Nanobody variants against large ribosomal subunit protein bL21

Target sequence: MYAVVRSGTRSYRVEEGATITVDRRAGDAGETVILDQVLLFADGVRVRAGTPFVTDAIVTAQIVGHGRGPKIRVFKYKNKTRSRKTRGHRQDETTLRITKIEA

Starting nanobody, numbered sequentially along its chain like the target: EVQVVESGGGLVQPGGSLRLSCAASGFPFGPIDSLVGWYRQAPGNQHERVAIIKGDGSTDYPDSVKGRFTISRDNAKNTGYLQMNSLKSEDTAVYYCATGKKADTEWYLNYWGQGTQVTVSS

Computed backbone of the complex, before any changes:
Amino acid sequence: MYAVVRSGTRSYRVEEGATITVDRRAGDAGETVILDQVLLFADGVRVRAGTPFVTDAIVTAQIVGHGRGPKIRVFKYKNKTRSRKTRGHRQDETTLRITKIEA
Amino acid sequence: EVQVVESGGGLVQPGGSLRLSCAASGFPFGPIDSLVGWYRQAPGNQHERVAIIKGDGSTDYPDSVKGRFTISRDNAKNTGYLQMNSLKSEDTAVYYCATGKKADTEWYLNYWGQGTQVTVSS
Repeated sequence: MYAVVRSGTRSYRVEEGATITVDRRAGDAGETVILDQVLLFADGVRVRAGTPFVTDAIVTAQIVGHGRGPKIRVFKYKNKTRSRKTRGHRQDETTLRITKIEA
Repeated sequence: EVQVVESGGGLVQPGGSLRLSCAASGFPFGPIDSLVGWYRQAPGNQHERVAIIKGDGSTDYPDSVKGRFTISRDNAKNTGYLQMNSLKSEDTAVYYCATGKKADTEWYLNYWGQGTQVTVSS
């Protein structure tokens, strides 16, 4: 059983008990979050696609915490010539634990 | 400074009815982006959604209570309600009122009461 939920501008495939990492969200660790923008629900036999959202489907999550993601390389172009300059950057992110999927 | 207080729990026979109240202070229910919900927890279990009502008046119930429970709110009194009819022994739990707001695409339940016990027993 899984669902695909929209959170912010991205979609996530989620299962009960799993964790997902998203761009930084509001809220504190331990808070309950409802993701009601469910695009797809699959129960292992059938797949229900929303138009745009699956009727009566709700995904509940709990904020585990906030942090920064892995360092990523950022390329920069300089004038009309290509030059390589690498800088470290870490994206703020939030970890959510999926506690319940109901459809 | 935000406070959420549940009341109306108690002991009731199977088939009976109860009405729970949720009084909030420091958090207004009027805004369209507000959320009021009822959750319940039986011993050894996780919190289970019982009902939610959004600022636009839309409601959502799990199948286990649909048709028996009704959530409502009175924005002028800053109070939420859960009417519970046709109660069954499996409805026995501590019932929590939760309230919060929408941010971006998610609803955040920021404030929770301490709970009110509902016991359905013959």

All structures here are computed, and every effect on binding is a prediction drawn from them, not a measurement.

1. Does W107L, in the binder's CDR3, give a stronger binder, a weaker binder or no change? A far weaker binder, by prediction. In the starting design, W107 lies against target I34, pairs with it through a backbone hydrogen bond, and also hydrogen-bonds to target D36. With leucine, no reliable bound arrangement emerges. Leucine is hydrophobic too, but it lacks the broad ring and side-chain donor that this site probably needs. The starting design remains the baseline.

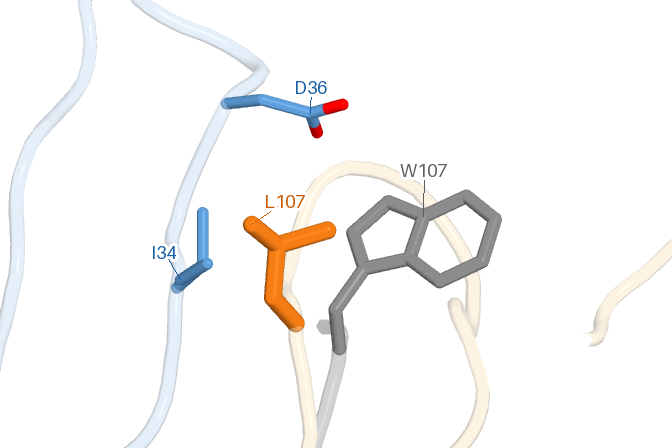
W107L laid onto the earlier pose, with the old side chain in gray, the new one in orange and target I34 and D36 in blue. Throughout, dashed lines are the polar contacts of just the one model drawn; the description keeps to bonds found in a majority of the models.

2. Is W107N harmful or helpful? Very harmful to predicted binding, apparently. Asparagine can donate a hydrogen bond, as tryptophan does, but it is much shorter and offers little nonpolar surface to cover target I34. The binder again cannot be placed with confidence. Taken with the leucine result, this suggests that neither hydrophobicity nor polarity alone substitutes for the indole ring. W107 stays.

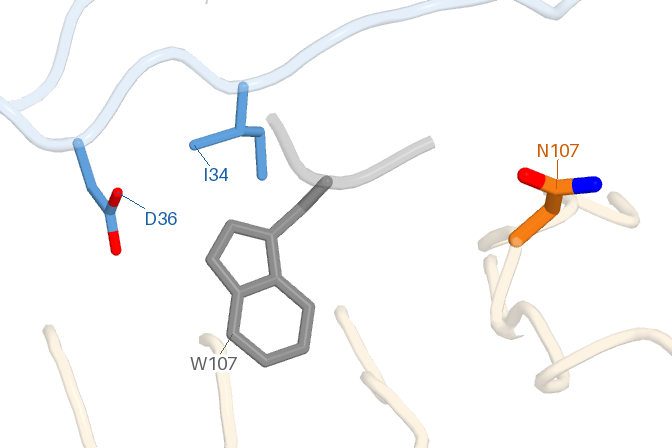
W107N superimposed on the earlier pose, beside target I34 and D36.

3. What is the net effect on binding when the baseline takes D104L in CDR3? A large net loss is predicted. Binder D104 only grazes target G8, yet the leucine variant has no dependable docked position. So faint a contact does not explain so large a loss. The baseline is unchanged.

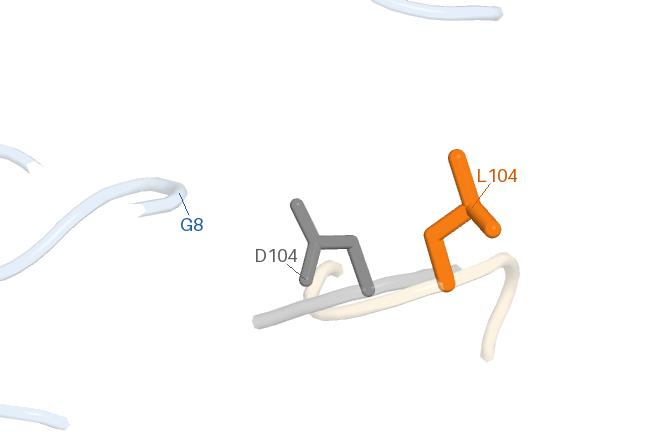
D104L laid onto the earlier pose, near target G8.

4. Would D104Y count as an affinity-maturing mutation? Yes, it matures predicted affinity. Where aspartate hardly reaches the target, tyrosine rests against target loop residues G8 and R25, although binder E106 gives up its packing against target S7. A flat ring suits both the exposed backbone of a glycine and the long side chain of an arginine. Since leucine also removes the negative charge and fares badly, the gain probably comes from tyrosine's own shape and chemistry. D104Y joins the baseline.

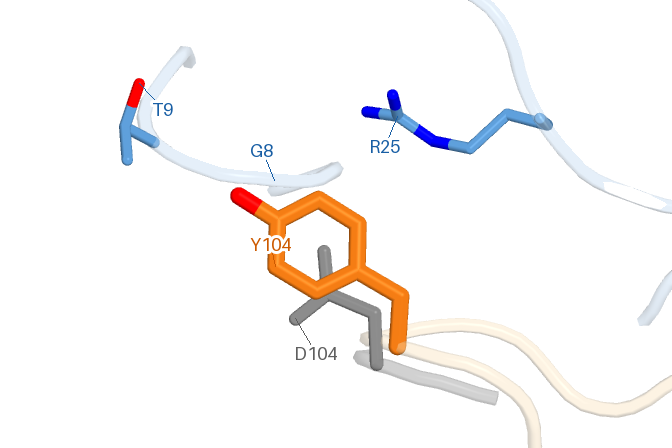
D104Y with target G8, T9 and R25.

5. Is binding lower or higher after T105Q, at the next CDR3 position? Much lower, as modelled. Binder T105 hydrogen-bonds to the backbone of target G8 and fits against both G8 and target Q37. The glutamine variant yields no convincing complex. Its polar group sits farther from the main chain, so it may overshoot a partner that threonine's hydroxyl meets at close range. The baseline keeps T105.

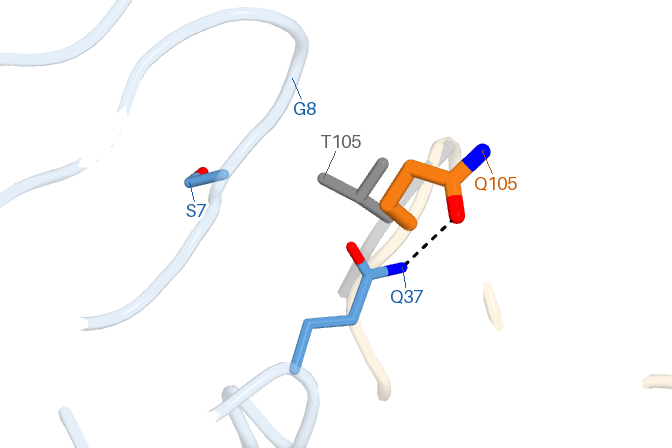
T105Q with target S7, G8 and Q37.

6. Where does T105H belong: stronger binder, weaker binder or no change? Among the predicted weaker binders, by a wide margin. No trustworthy pose remains to show anything replacing threonine's contacts with target G8 and Q37. Histidine can form hydrogen bonds, but its rigid ring is bulky, and its failure alongside glutamine suggests that space is tight here. The mutation is dropped.

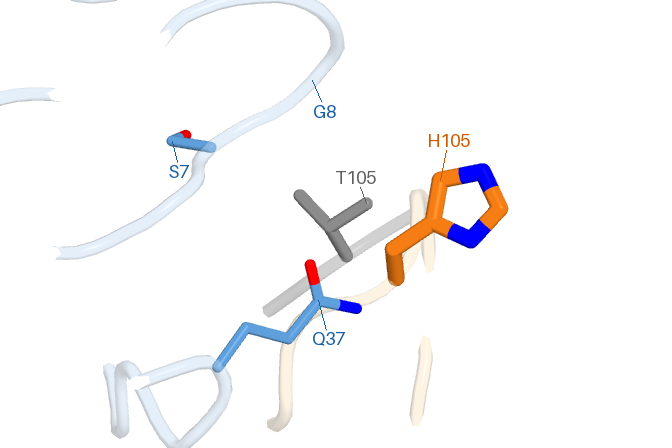
T105H beside target S7, G8 and Q37.

7. Does T105S help or harm? It appears to harm predicted binding, though less than the two larger substitutions. Serine preserves the hydrogen bond to the backbone of target G8 but loses the packing against G8 and target Q37. Binder Y104 also loses its packing against G8, and binder Y108 against target A26. Serine is threonine without a methyl group, so that group probably fills a small space and steadies the loop. T105 is retained.

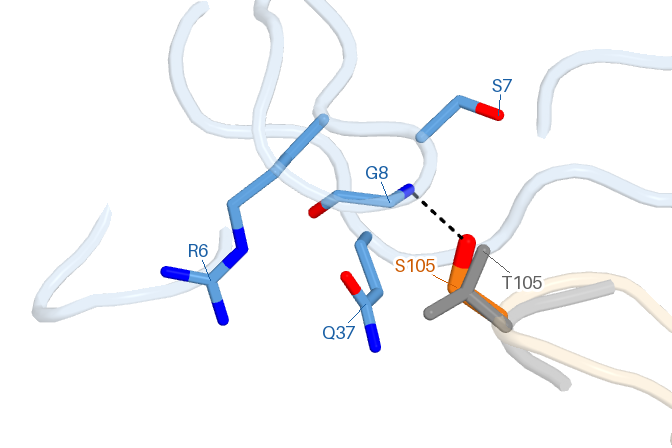
T105S with target R6, S7, G8 and Q37.

8. What is the net result of putting L109F into the baseline's CDR3? A large loss in computed binding. Binder L109 makes a main-chain hydrogen bond with target T32 and nestles against T32 and I34 on the same target strand. With phenylalanine, the binding mode becomes uncertain. The larger, stiffer side chain may keep the two backbones from approaching closely enough to pair. L109 stays.

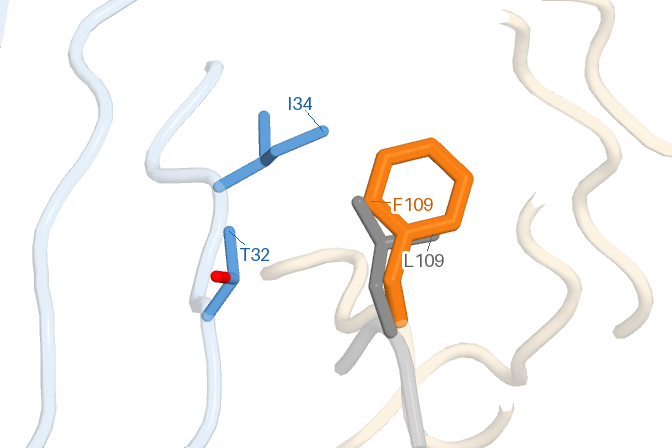
L109F overlaid on the earlier pose, with target T32 and I34.

9. Would I52Y, in CDR2, be considered affinity-maturing? No, predicted affinity stays about flat. Binder I52 sits against target I34 and I58, and tyrosine covers the same pair without adding a hydrogen bond. This hydrophobic patch seems to accept either a branched side chain or a ring, with no evident reward for extra size. The baseline keeps I52.

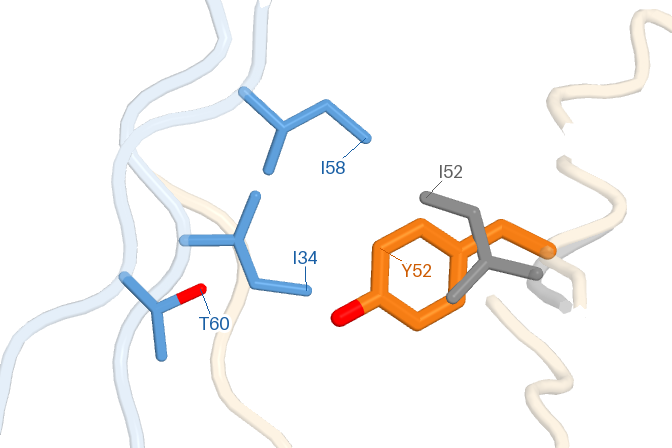
I52Y with target I34, I58 and T60.

10. Is binding lower or higher after L35R+A103G, in the binder's CDR1 and CDR3 respectively? Far lower, according to the prediction. Binder L35 only brushes target I34, and binder A103 has no consistent target contact, yet the double mutant finds no credible pose. Arginine might put a charge in a poorly suited spot, and glycine might loosen CDR3. The contacts do not settle the cause, and neither mutation can be blamed alone. Both are discarded.

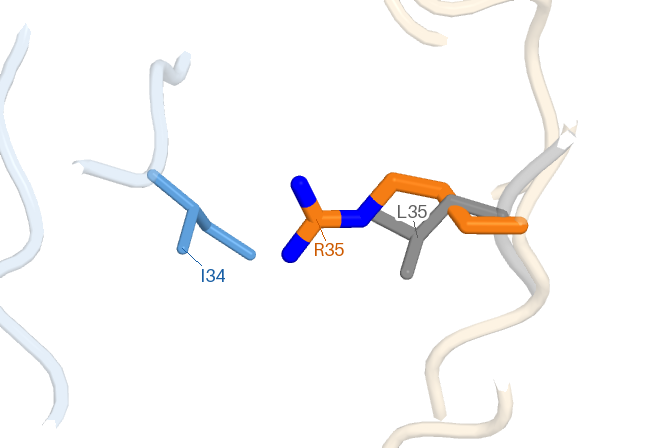
L35R laid onto the earlier pose, near target I34.

11. Should E106D, in CDR3, be sorted as a stronger binder, a weaker binder or no change? A much weaker binder is expected. Binder E106 hydrogen-bonds to target S7, forms a salt bridge with target R25, and lies along target R25, V33 and L35. With aspartate the pose shifts, and the acid pairs with target R48 instead. Packing is also lost between binder Y104 and target R25, and between binder T105 and target Q37. The charge is the same, so glutamate's extra methylene probably supplies essential reach. E106 is kept.

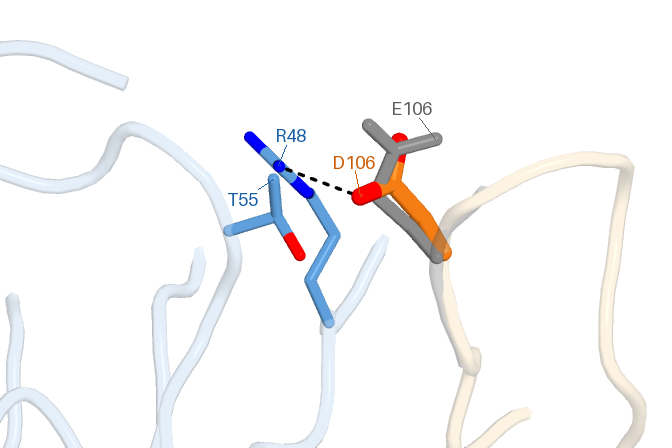
E106D with target R48 and T55, the old binder laid onto the new pose.

12. Is D60N, in CDR2, harmful or helpful? Helpful, apparently, in the modelled complex. Binder D60 holds a negative charge near target D56, another acid. Asparagine has nearly the same shape and keeps the contact with target I58, but it is neutral and hydrogen-bonds to the backbone of D56. Trading repulsion for a hydrogen bond plausibly explains the gain. The baseline becomes D60N+D104Y.

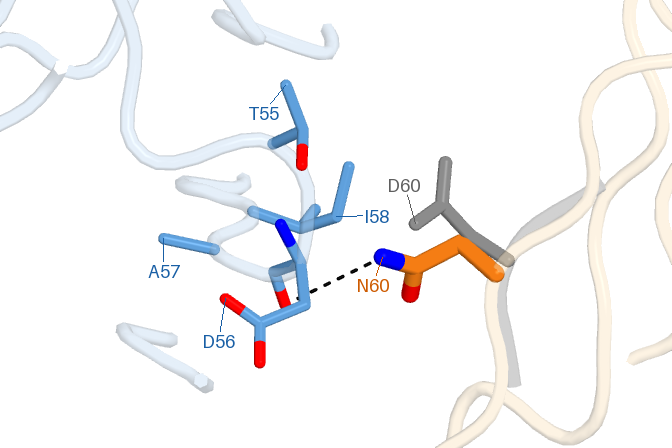
D60N with target T55, D56, A57 and I58.

13. What is the net effect of L35I+N110K, which alters the binder's CDR1 and CDR3 together? A net gain in predicted binding. Binder I35, like the leucine before it, only skims target I34, while K110 replaces asparagine's hydrogen bond to target E31 with packing. Elsewhere, binder framework residue R49 gains packing against target I58, binder N60 bonds to the backbone of target T55, and target I34 gains contact with binder L109 while losing it with binder I52. Lysine's charge may suit the acidic E31, although no salt bridge appears. The credit cannot be divided between the mutations, and both enter the baseline.

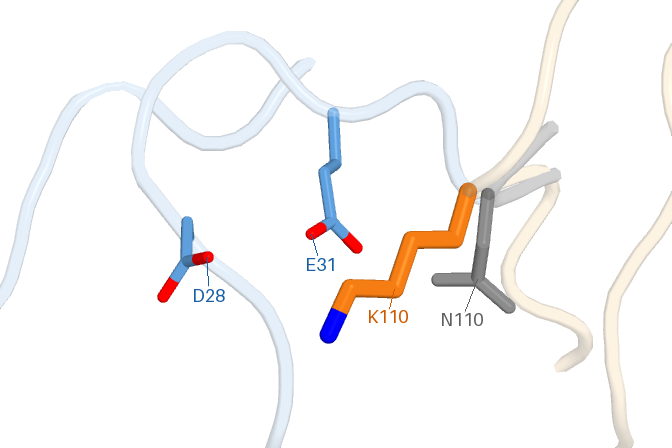
N110K with target D28 and E31.

14. Would K110T qualify as an affinity-maturing mutation? No, computed affinity is roughly level. Threonine both touches target E31 and hydrogen-bonds to it. Binder I52 regains target I34, and binder Y108 picks up E31. In exchange, binder R49 and K54 lose their packing against target I58 and D36 respectively, and binder N60 loses its bond to target T55. These shifts may cancel, and a positive charge at 110 seems unnecessary. The baseline keeps K110.

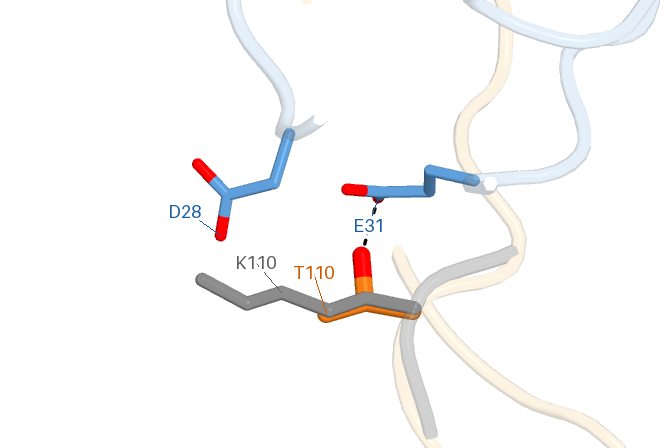
K110T beside target D28 and E31.

15. Is binding lower or higher after K54Y in CDR2? Neither; it is predicted to be essentially the same. Binder K54 lies against target D36 and forms a salt bridge with it, whereas tyrosine keeps only the packing. Binder N60 moves its hydrogen bond from the backbone of target T55 to that of D56, and binder T105 loses its contact with target Q37. The salt bridge appears dispensable when a large side chain still reaches D36. K54 stays.

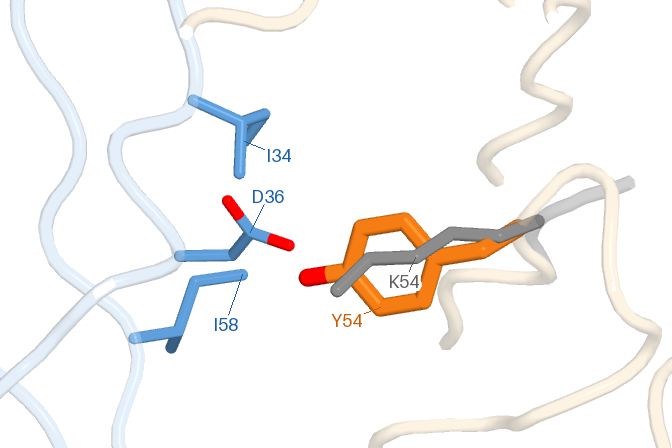
K54Y with target I34, D36 and I58.

16. Which bin takes K54N: stronger binder, weaker binder or no change? Weaker binder, as predicted. The short asparagine scarcely reaches target D36, losing both the salt bridge and the packing. Binder R49 also loses its contact with target I58, and binder N60 again switches from target T55 to D56. Tyrosine shares that switch and the loss of charge without a clear penalty, so reduced packing is the likelier cause. The baseline is unchanged.

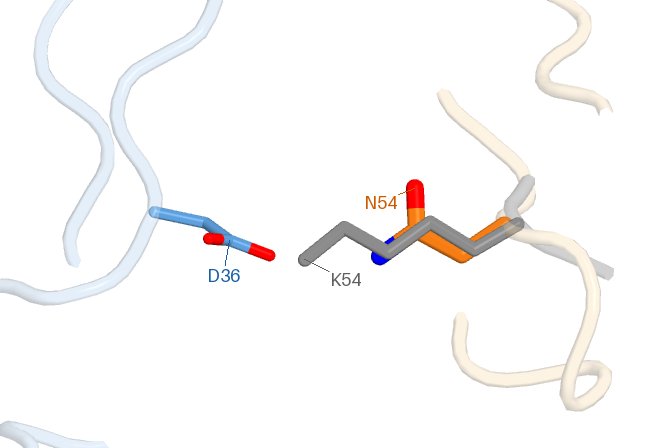
K54N beside target D36.

The best design overall is L35I+D60N+D104Y+N110K, predicted to bind far better than the start and modelled with a confident interface. Its sequence is: EVQVVESGGGLVQPGGSLRLSCAASGFPFGPIDSIVGWYRQAPGNQHERVAIIKGDGSTNYPDSVKGRFTISRDNAKNTGYLQMNSLKSEDTAVYYCATGKKAYTEWYLKYWGQGTQVTVSS

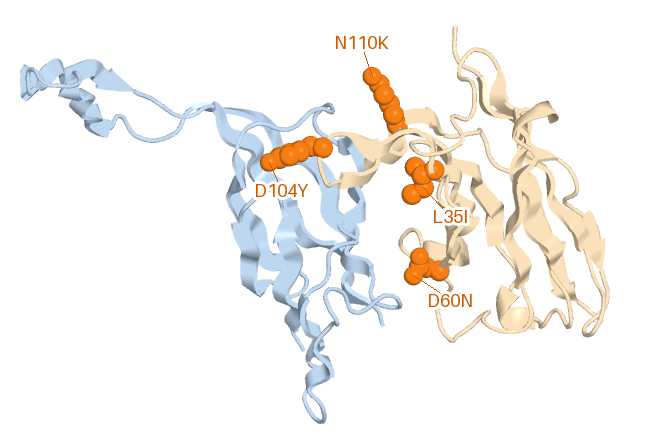
The whole final complex, with the target in pale blue, the binder in pale orange and the side chains that differ from the start as orange spheres.

Against this target, the predictions favor a CDR3 that pairs its backbone with target T32 and I34 and surrounds that pairing with closely fitted side chains. On the binder, this means a tyrosine at 104 against target G8 and R25, a threonine at 105 offering both hydroxyl and methyl, and a glutamate at 106 long enough to reach target S7 and R25. It also means a tryptophan at 107 for target I34 and D36, and a leucine at 109 over target T32 and I34. Binder Y108 covers target A26, G27, V33 and I63, though no mutation tests it.

Around that core, the predictions favor a neutral hydrogen-bonding residue at binder position 60 and a side chain at 54 long enough to rest against target D36. Binder R49, also untested, adds a salt bridge to target E102. There is more freedom at binder positions 52, which takes isoleucine or tyrosine, and 110, which takes lysine or threonine alongside binder I35. The modelled results argue against an acid near target D56, leucine at 104, resizing T105, shrinking E106 or W107, phenylalanine at 109, and the pair L35R+A103G.